The target is the HemN C-terminal domain-containing protein from Crenobacter.

Target sequence: MPYFVDTLIAGQQRPDEATRLRRQKFTLALLEALDECAVHGMPATLFINACTPYGLRPPDAERFLAELTGQGLIAACEGTLKITLAGQHQRAQLAAHLS

Starting nanobody, numbered sequentially along the chain: QVQLVESGGGLVQAGGSLRLSCAASGNVFVFGTVGWYRQTPGSQRELVATIRTGKRSEAGNTNYVDSVKGRFTISGDNAKNTVYLQMSSLKPEDTAVYYCNLKFGLRRIGSGYNYWGQGTQVTVSS

Backbone model:
């Protein structure tokens, strides 16, 4: 079985390896950050701001968050993001894969 | 854009106390590392204290330069988007402009942003 992130990519046009790796890195980075602030969660705007220097424009970052929410990896309430149990499992898998 | 505003500086007698505050625009102290730095004219900014925000209960989420250990305490109040530096037993050599810093980024994709406040003057007279 492919990783959950890879399954999402396979449901769209097949991106090149660099694009896939970039999405995996952003996914792991967000899930790690949410694990670190699990008590309070993270404002979505903080993630979006953190991504801008790396070329992920706000509309694309918002779409990315919506995709992860739809996959059940994160939950959003009143602009605050929190990691789910499924997100914790995906974080561990991605950390092992990308290490 | 994240903005950091320091307050609480002023003139105080040696042996006195001050509490510095660093207020952020928005709820940004839930993740990252906040630091207090100080600077005298002609010198580089010197680290004073740090606090890792957002961490679950772990030993070592704060750190201090040796010259302030036991005298200064850094703490946070996420509900108020504010980090504090409680300074006690102040000495004339603590006289400086104190700056708040937030290092914020997603570790897997780089350092991200490094935000500084405008600074607040602390003057300790003998």
């Amino acid at each position: 079985m492919p990783y959950f992130v890879d399954t999402l990519i396979a449901g769209q046009q097949r991106p090149d390896e660099a694009t896939r790796l970039r999405r995996q890195k952003f996914t792991l980075a967000l899930l790690e950050a949410l694990d670190e602030c699990a008590v309070h969660g993270m404002p979505a705007t903080l993630f979006i701001n953190a991504c801008t220097p790396y070329g992920l424009r706000p509309p694309d970052a918002e779409r990315f968050l919506a995709e992860l929410t739809g996959q059940g990896l994160i939950a959003a309430c009143e602009g605050t993001l929190k990691i789910t149990l499924a997100g914790q499992h995906q974080r561990a898998q991605l950390a092992a894969h990308l290490s | 854009q994240v903005q950091l505003v320091e307050s609480g500086g002023g003139l105080v007698q040696a042996g006195g106390s001050l509490r510095l505050s660093c207020a952020a625009s928005g709820n940004v102290f839930v993740f990252g590392t906040v630091g207090w730095y100080r600077q005298t004219p002609g010198s580089q900014r010197e680290l004073v204290a740090t606090i890792r925000t957002g961490k679950r209960s772990e030993a070592g989420n704060t750190n201090y330069v040796d010259s302030v250990k036991g005298r200064f305490t850094i703490s946070g109040d996420n509900a108020k988007n504010t980090v504090y530096l409680q300074m006690s037993s102040l000495k004339p050599e603590d006289t400086a402009v104190y700056y708040c810093n937030l290092k914020f980024g997603l570790r897997r994709i780089g350092s991200g942003y490094n935000y500084w406040g405008q600074g607040t003057q602390v003057t300790v007279s003998s």

Every structure and effect on binding described here is a computational prediction, not a measurement.

## Round 1: V30S and R108L

The mutations V30S in CDR1 and R108L in CDR3 scored level with the starting design, which stayed the current lead. The smaller serine let go of target H40. Leucine kept contact with target L28 but gave up arginine's packing against A29 and its salt bridge to E32, suggesting that this charge pair was dispensable.

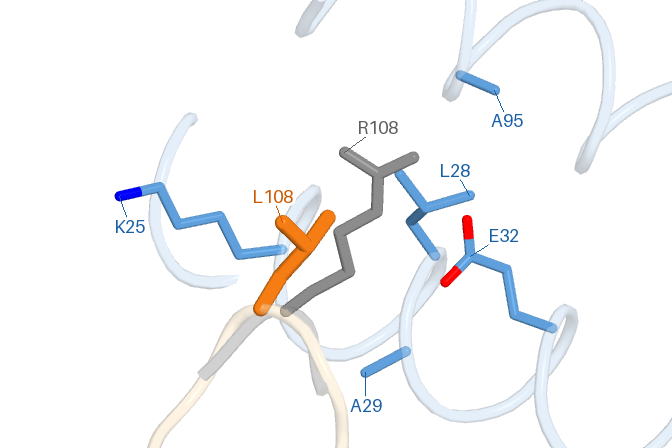
R108L beside target L28, A29 and E32, with the old side chain gray, the new one orange and target residues blue. Dashes in these pictures mark polar contacts in a single prediction; the text follows the consensus of the predictions, so the two can differ.

## Round 2: L106H and R107Y

Changing CDR3 with L106H and R107Y gave a score below the current lead. L106 had rested against target A29, F47 and A50, while R107 had no stable partner. The variant could not be placed reliably, but a polar histidine plausibly suited that hydrophobic patch poorly.

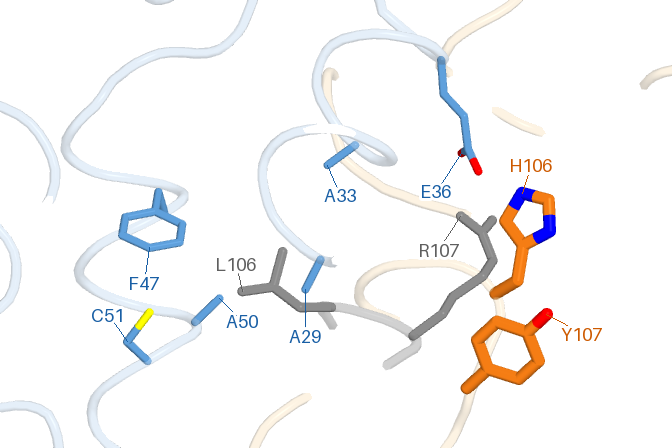
L106H and R107Y overlaid on the earlier pose, near target A29, F47 and A50.

## Round 3: N27G, F31D and G54P

N27G and F31D in CDR1, with G54P in CDR2, scored below the current lead. Binder F31 had covered target A33, E36 and M42, whereas the other two only grazed the target. Aspartate might have been repelled by E36, and proline might have strained its loop, but no dependable pose emerged to support either idea.

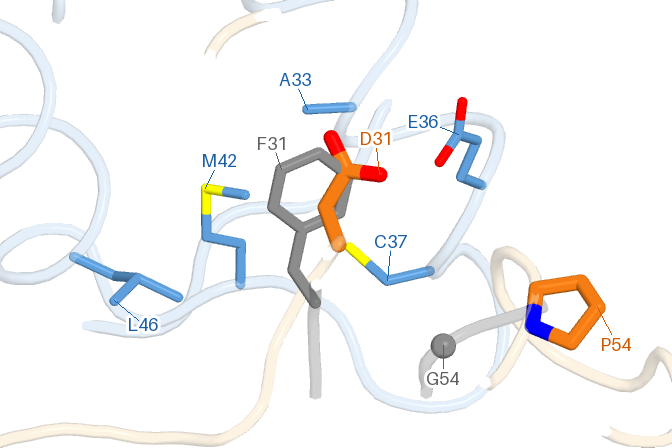
F31D and G54P overlaid on the earlier pose, near target A33, E36 and M42.

## Round 4: G54V and Y113F

With G54V and Y113F, the score was essentially unchanged, and neither was kept. The nanobody adopted a different pose, in which valine only brushed target A33 and E36. In CDR3, Y113 had lain against target N49, A50 and P53, while phenylalanine met K25, F26 and Y54 instead.

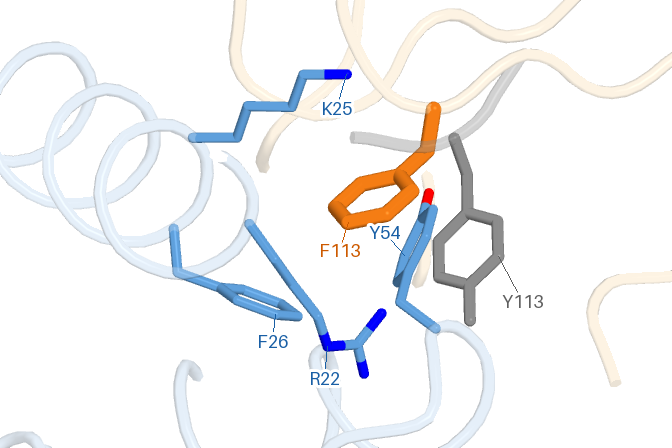
Y113F near target K25, F26 and Y54, with the old binder overlaid on the new pose.

## Round 5: G112L

The single CDR3 mutation G112L scored far above the starting design and became the current lead. Glycine had made a backbone hydrogen bond to target Y54, which leucine hardly touched.

Around it, binder I109 and S111 lost their own backbone bonds to Y54, but S111 now packed against that ring. Binder Y115 settled onto target L46 and hydrogen-bonded to N49. Leucine allows fewer backbone shapes than glycine, so it may have helped by steering the loop into a better fit.

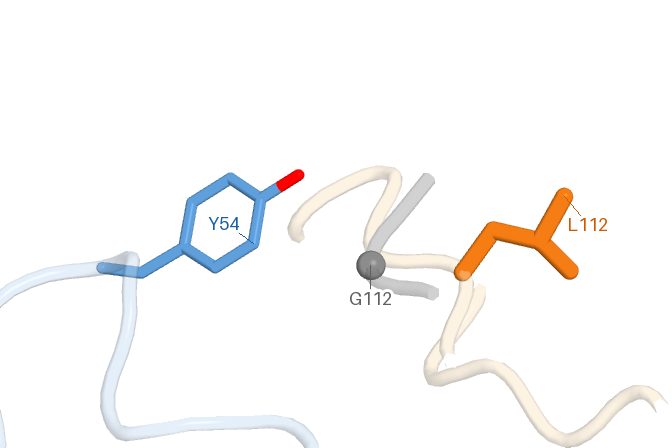
G112L beside target Y54.

## Round 6: V30E and F104H

Pairing V30E with F104H dropped the score below the current lead. Glutamate still touched target H40, as valine had. In CDR3, however, F104 had spanned target M42, L46 and A50, and histidine reached only L46. The smaller, more polar ring was probably a poorer cover for this hydrophobic surface.

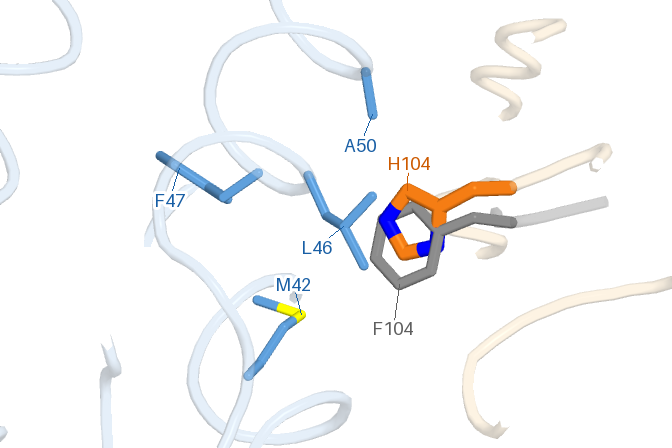
F104H among target M42, L46, F47 and A50.

## Round 7: I109E and G110A

I109E and G110A, neighbors in CDR3, scored far below the current lead. Isoleucine had nestled against target K25, F26 and Y54, with the glycine just skimming Y54. The new pose was uncertain, though putting a charge against two aromatic rings or restricting the glycine's backbone could each have been costly.

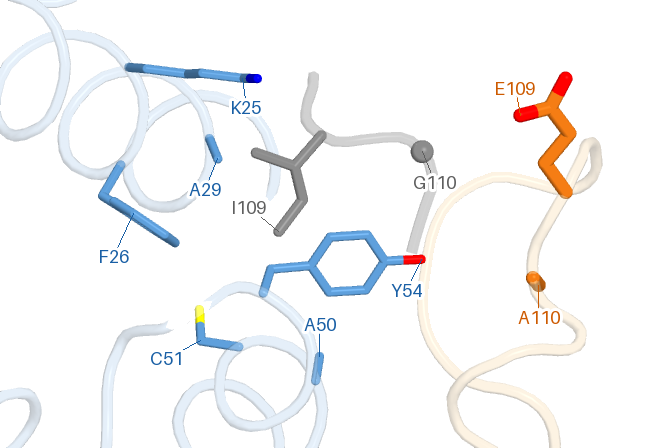
I109E and G110A overlaid on the earlier pose, near target K25, F26 and Y54.

## Round 8: R108N, S111P and Y115F

The CDR3 combination R108N, S111P and Y115F fell far below the current lead. Asparagine held none of arginine's contacts with target L28, A29 and E32, although binder R107 took over the salt bridge. Proline kept target Y54 but lost A50, and phenylalanine lacked the hydroxyl to hydrogen-bond with N49. Any of these losses could have contributed.

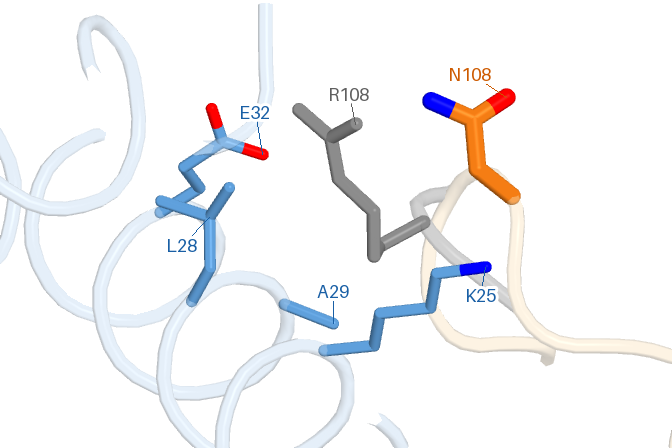
R108N near target K25, L28, A29 and E32.

## Round 9: V28A and R108V

V28A in CDR1 and R108V in CDR3 scored above the current lead, and both were carried forward. Binder position 28 remained peripheral, near target P43. Valine at 108 packed against target K25, L28 and A29, while binder R107 picked up the salt bridge to E32. Dividing the work between a compact hydrophobe and a charged neighbor may have suited this helix, though the two mutations were not tested separately.

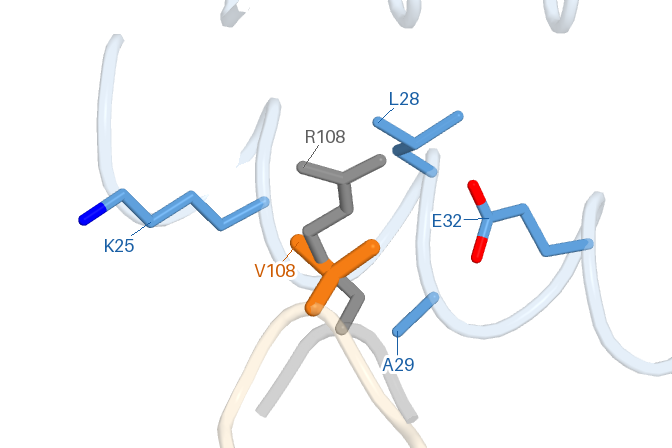
R108V beside target K25, L28, A29 and E32.

## Round 10: G54W, R107Q and S111Y

Together, G54W, R107Q and S111Y scored far below the current lead. The pose changed, and tryptophan landed on target P43 and L46, whereas glycine had sat near E36. Neutral glutamine lost the salt bridge to target E32, and tyrosine kept none of serine's hold on A50 and Y54. The new packing apparently could not repay those CDR3 losses.

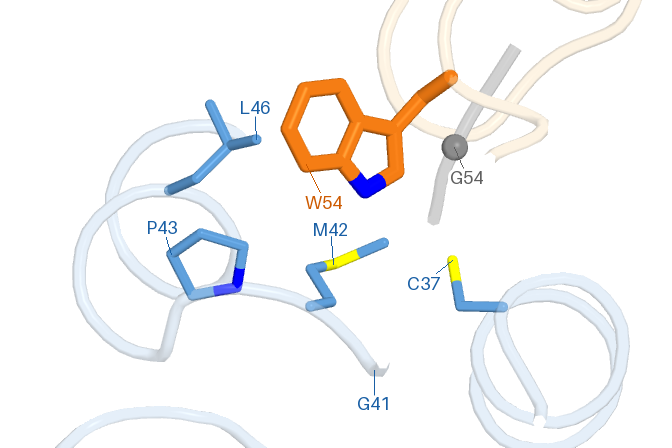
G54W near target P43 and L46, with the old binder overlaid on the new pose.

## Round 11: V30S, K55R and V108A

A variant carrying V30S, K55R and V108A came in far below the current lead. Serine traded packing against target C37 and H40 for a hydrogen bond to the G41 backbone. In CDR2, arginine preserved lysine's bonds to target D35 and E36, and alanine at 108 touched the same residues as valine. Binder S111 lost its packing against target A50, but the contacts do not explain so large a drop.

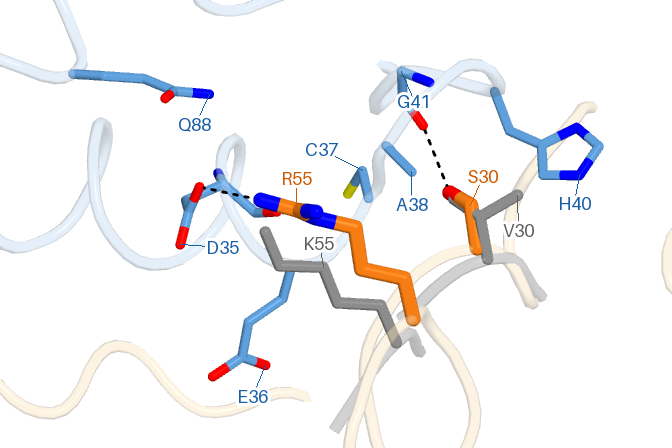
K55R and V30S near target D35, E36, H40 and G41.

## Round 12: V30S, F31A and R56N

V30S, F31A and R56N lifted the score far above the current lead, and this variant took its place. Serine hydrogen-bonded to the target's G41 backbone, made a backbone-to-backbone bond with A38 and packed against H40. Alanine touched target M42 instead of phenylalanine's A33 and E36, while binder F104 extended to A33. In CDR2, asparagine gave up arginine's salt bridge to target E36.

Removing the bulky ring may have let CDR1 sit closer to the target's loop. V30S had also appeared in level and much lower-scoring variants, so the credit belongs to the combination.

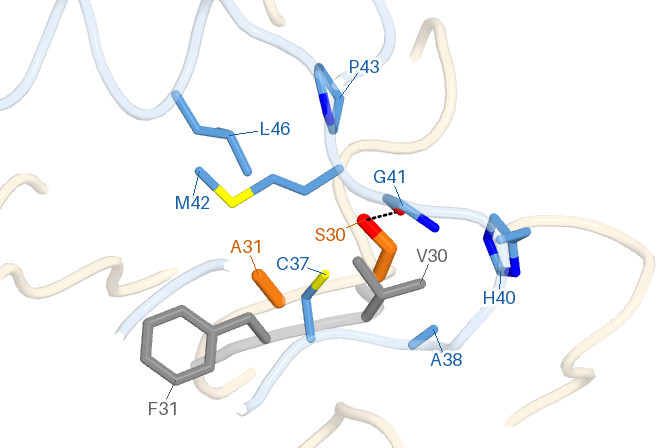
V30S and F31A near target A38, H40, G41 and M42.

## Round 13: S111I

On its own, S111I scored below the current lead. Isoleucine kept the packing against target A50 and Y54 and added C51, but could not reproduce serine's hydrogen bond to the A50 backbone. Binder S30 and K55 also lost bonds to the target's backbone. A small hydrogen-bond donor seemed more useful here than extra hydrophobic bulk.

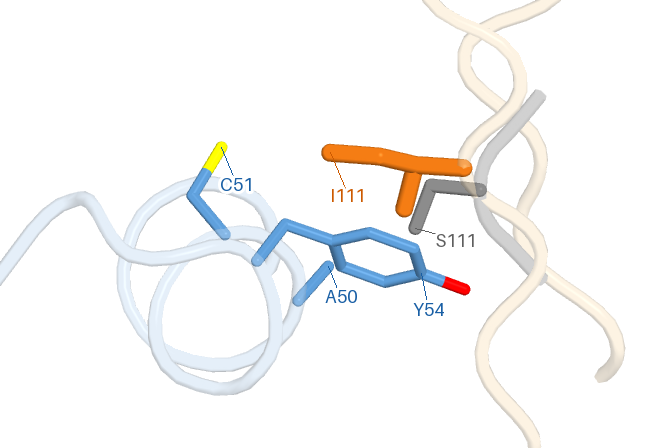
S111I beside target A50, C51 and Y54.

## Round 14: A28H, R107H and G110I

The score for A28H, R107H and G110I was far below the current lead's. Binder A28 had been marginal, but R107 had paired with target E32, and G110 had made a backbone hydrogen bond to Y54. The resulting pose was unreliable. Histidine, being shorter and mostly neutral, was probably a poor substitute for arginine, and isoleucine may have distorted the loop.

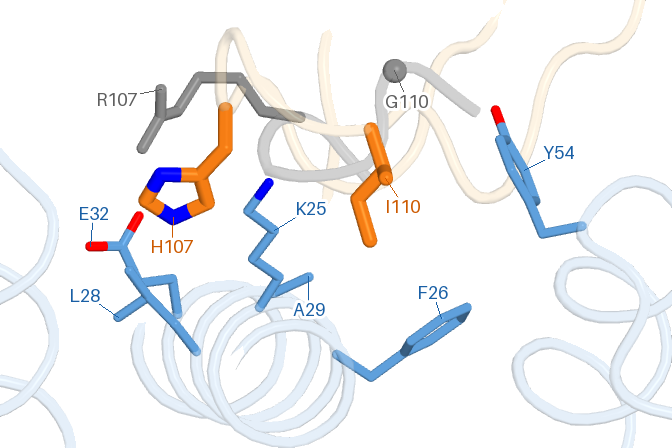
G110I and R107H near target E32, F26 and Y54.

## Round 15: L102F and Y113G

In CDR3, L102F and Y113G sent the score far below the current lead. Phenylalanine packed against target L46, which leucine had only grazed. Glycine, however, abandoned tyrosine's contacts with target N49 and A50, and binder Y115 lost its hydrogen bond to N49. Removing the ring at 113 was the likelier cause, as it could both uncover the helix and loosen the loop.

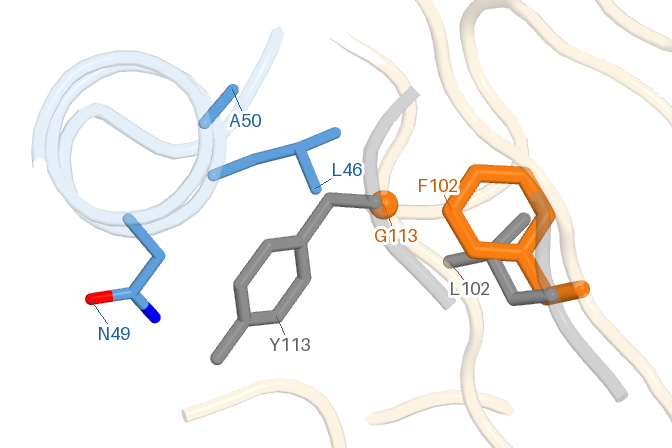
Y113G and L102F near target L46, N49 and A50.

## Round 16: N27L, F104I and G110R

N27L, F104I and G110R also scored far below the current lead. Binder N27 had rested on target H40 and P43, F104 had bridged A33, M42, L46 and A50, and G110 had bonded to Y54. Isoleucine may have been unable to cover the ring's broad footprint, but without a trustworthy pose the cause stayed open.

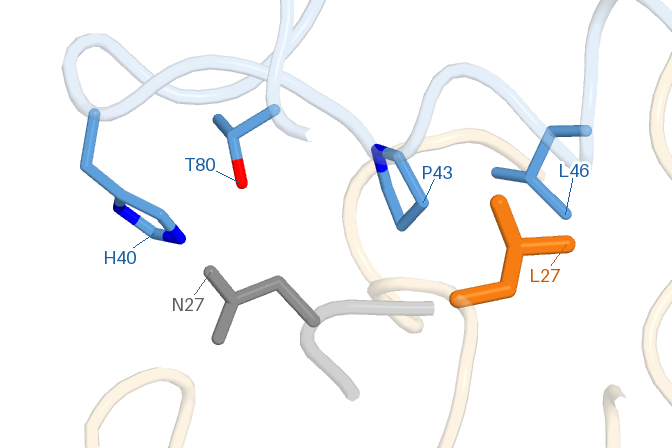
N27L overlaid on the earlier pose, near target H40 and P43.

## Round 17: N27R and Y115S

Combining N27R with Y115S left the score below the current lead. Arginine kept target H40 but lost P43. Serine lost both tyrosine's packing against target L46 and its hydrogen bond to N49, presumably because its hydroxyl could not reach as far.

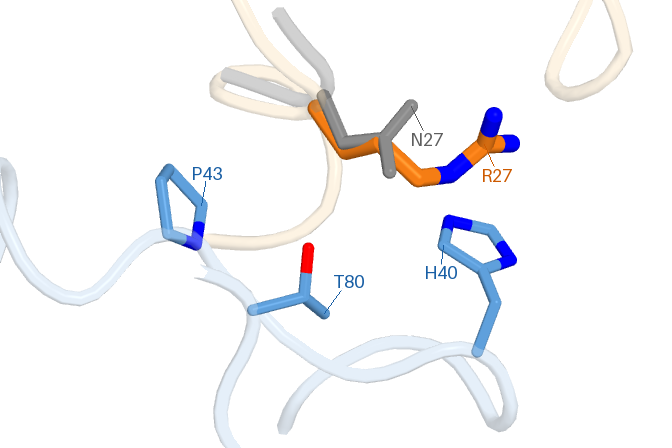
N27R near target H40 and P43.

## What the predictions favor

The best design came from round 12 and carried V28A, V30S, F31A, R56N, R108V and G112L. It scored far above the start, with a confidently predicted interface.

Final sequence: QVQLVESGGGLVQAGGSLRLSCAASGNAFSAGTVGWYRQTPGSQRELVATIRTGKNSEAGNTNYVDSVKGRFTISGDNAKNTVYLQMSSLKPEDTAVYYCNLKFGLRVIGSLYNYWGQGTQVTVSS

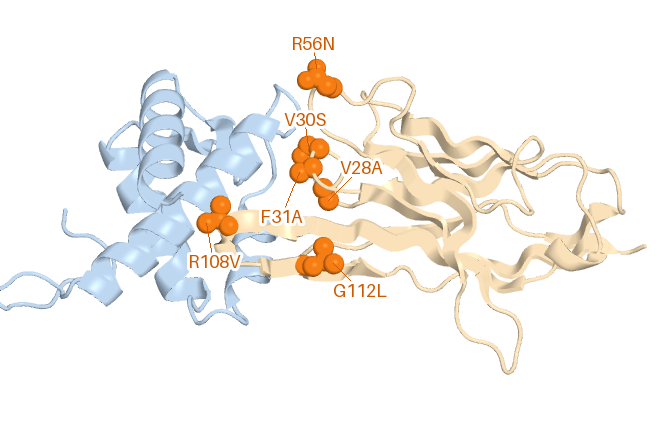
The final complex, with the target pale blue, the binder pale orange and side chains that differ from the start as orange spheres.

The predictions favor a CDR3 that lays hydrophobic side chains across the target's helices. F104 covers target A33, M42, L46 and A50, L106 meets A29 and F47, V108 sits by L28, and I109 lies against F26 and Y54. Binder Y113 and Y115 add aromatic packing around target L46, N49 and A50. Leucine at 112 is favored over glycine, probably for loop shape.

The preferred polar contacts pair binder R107 with target E32, K55 with D35, and S111 with the A50 backbone. In CDR1, small residues at 30 and 31, introduced alongside R56N, fit the target loop from A38 to M42.

The predictions argue against polar or charged replacements at binder positions 104, 106 and 109, bulk at 111, replacing G110 or R107, and stripping the rings from 113 or 115. Most of these warnings come from combined mutations, so they are less certain for any one position.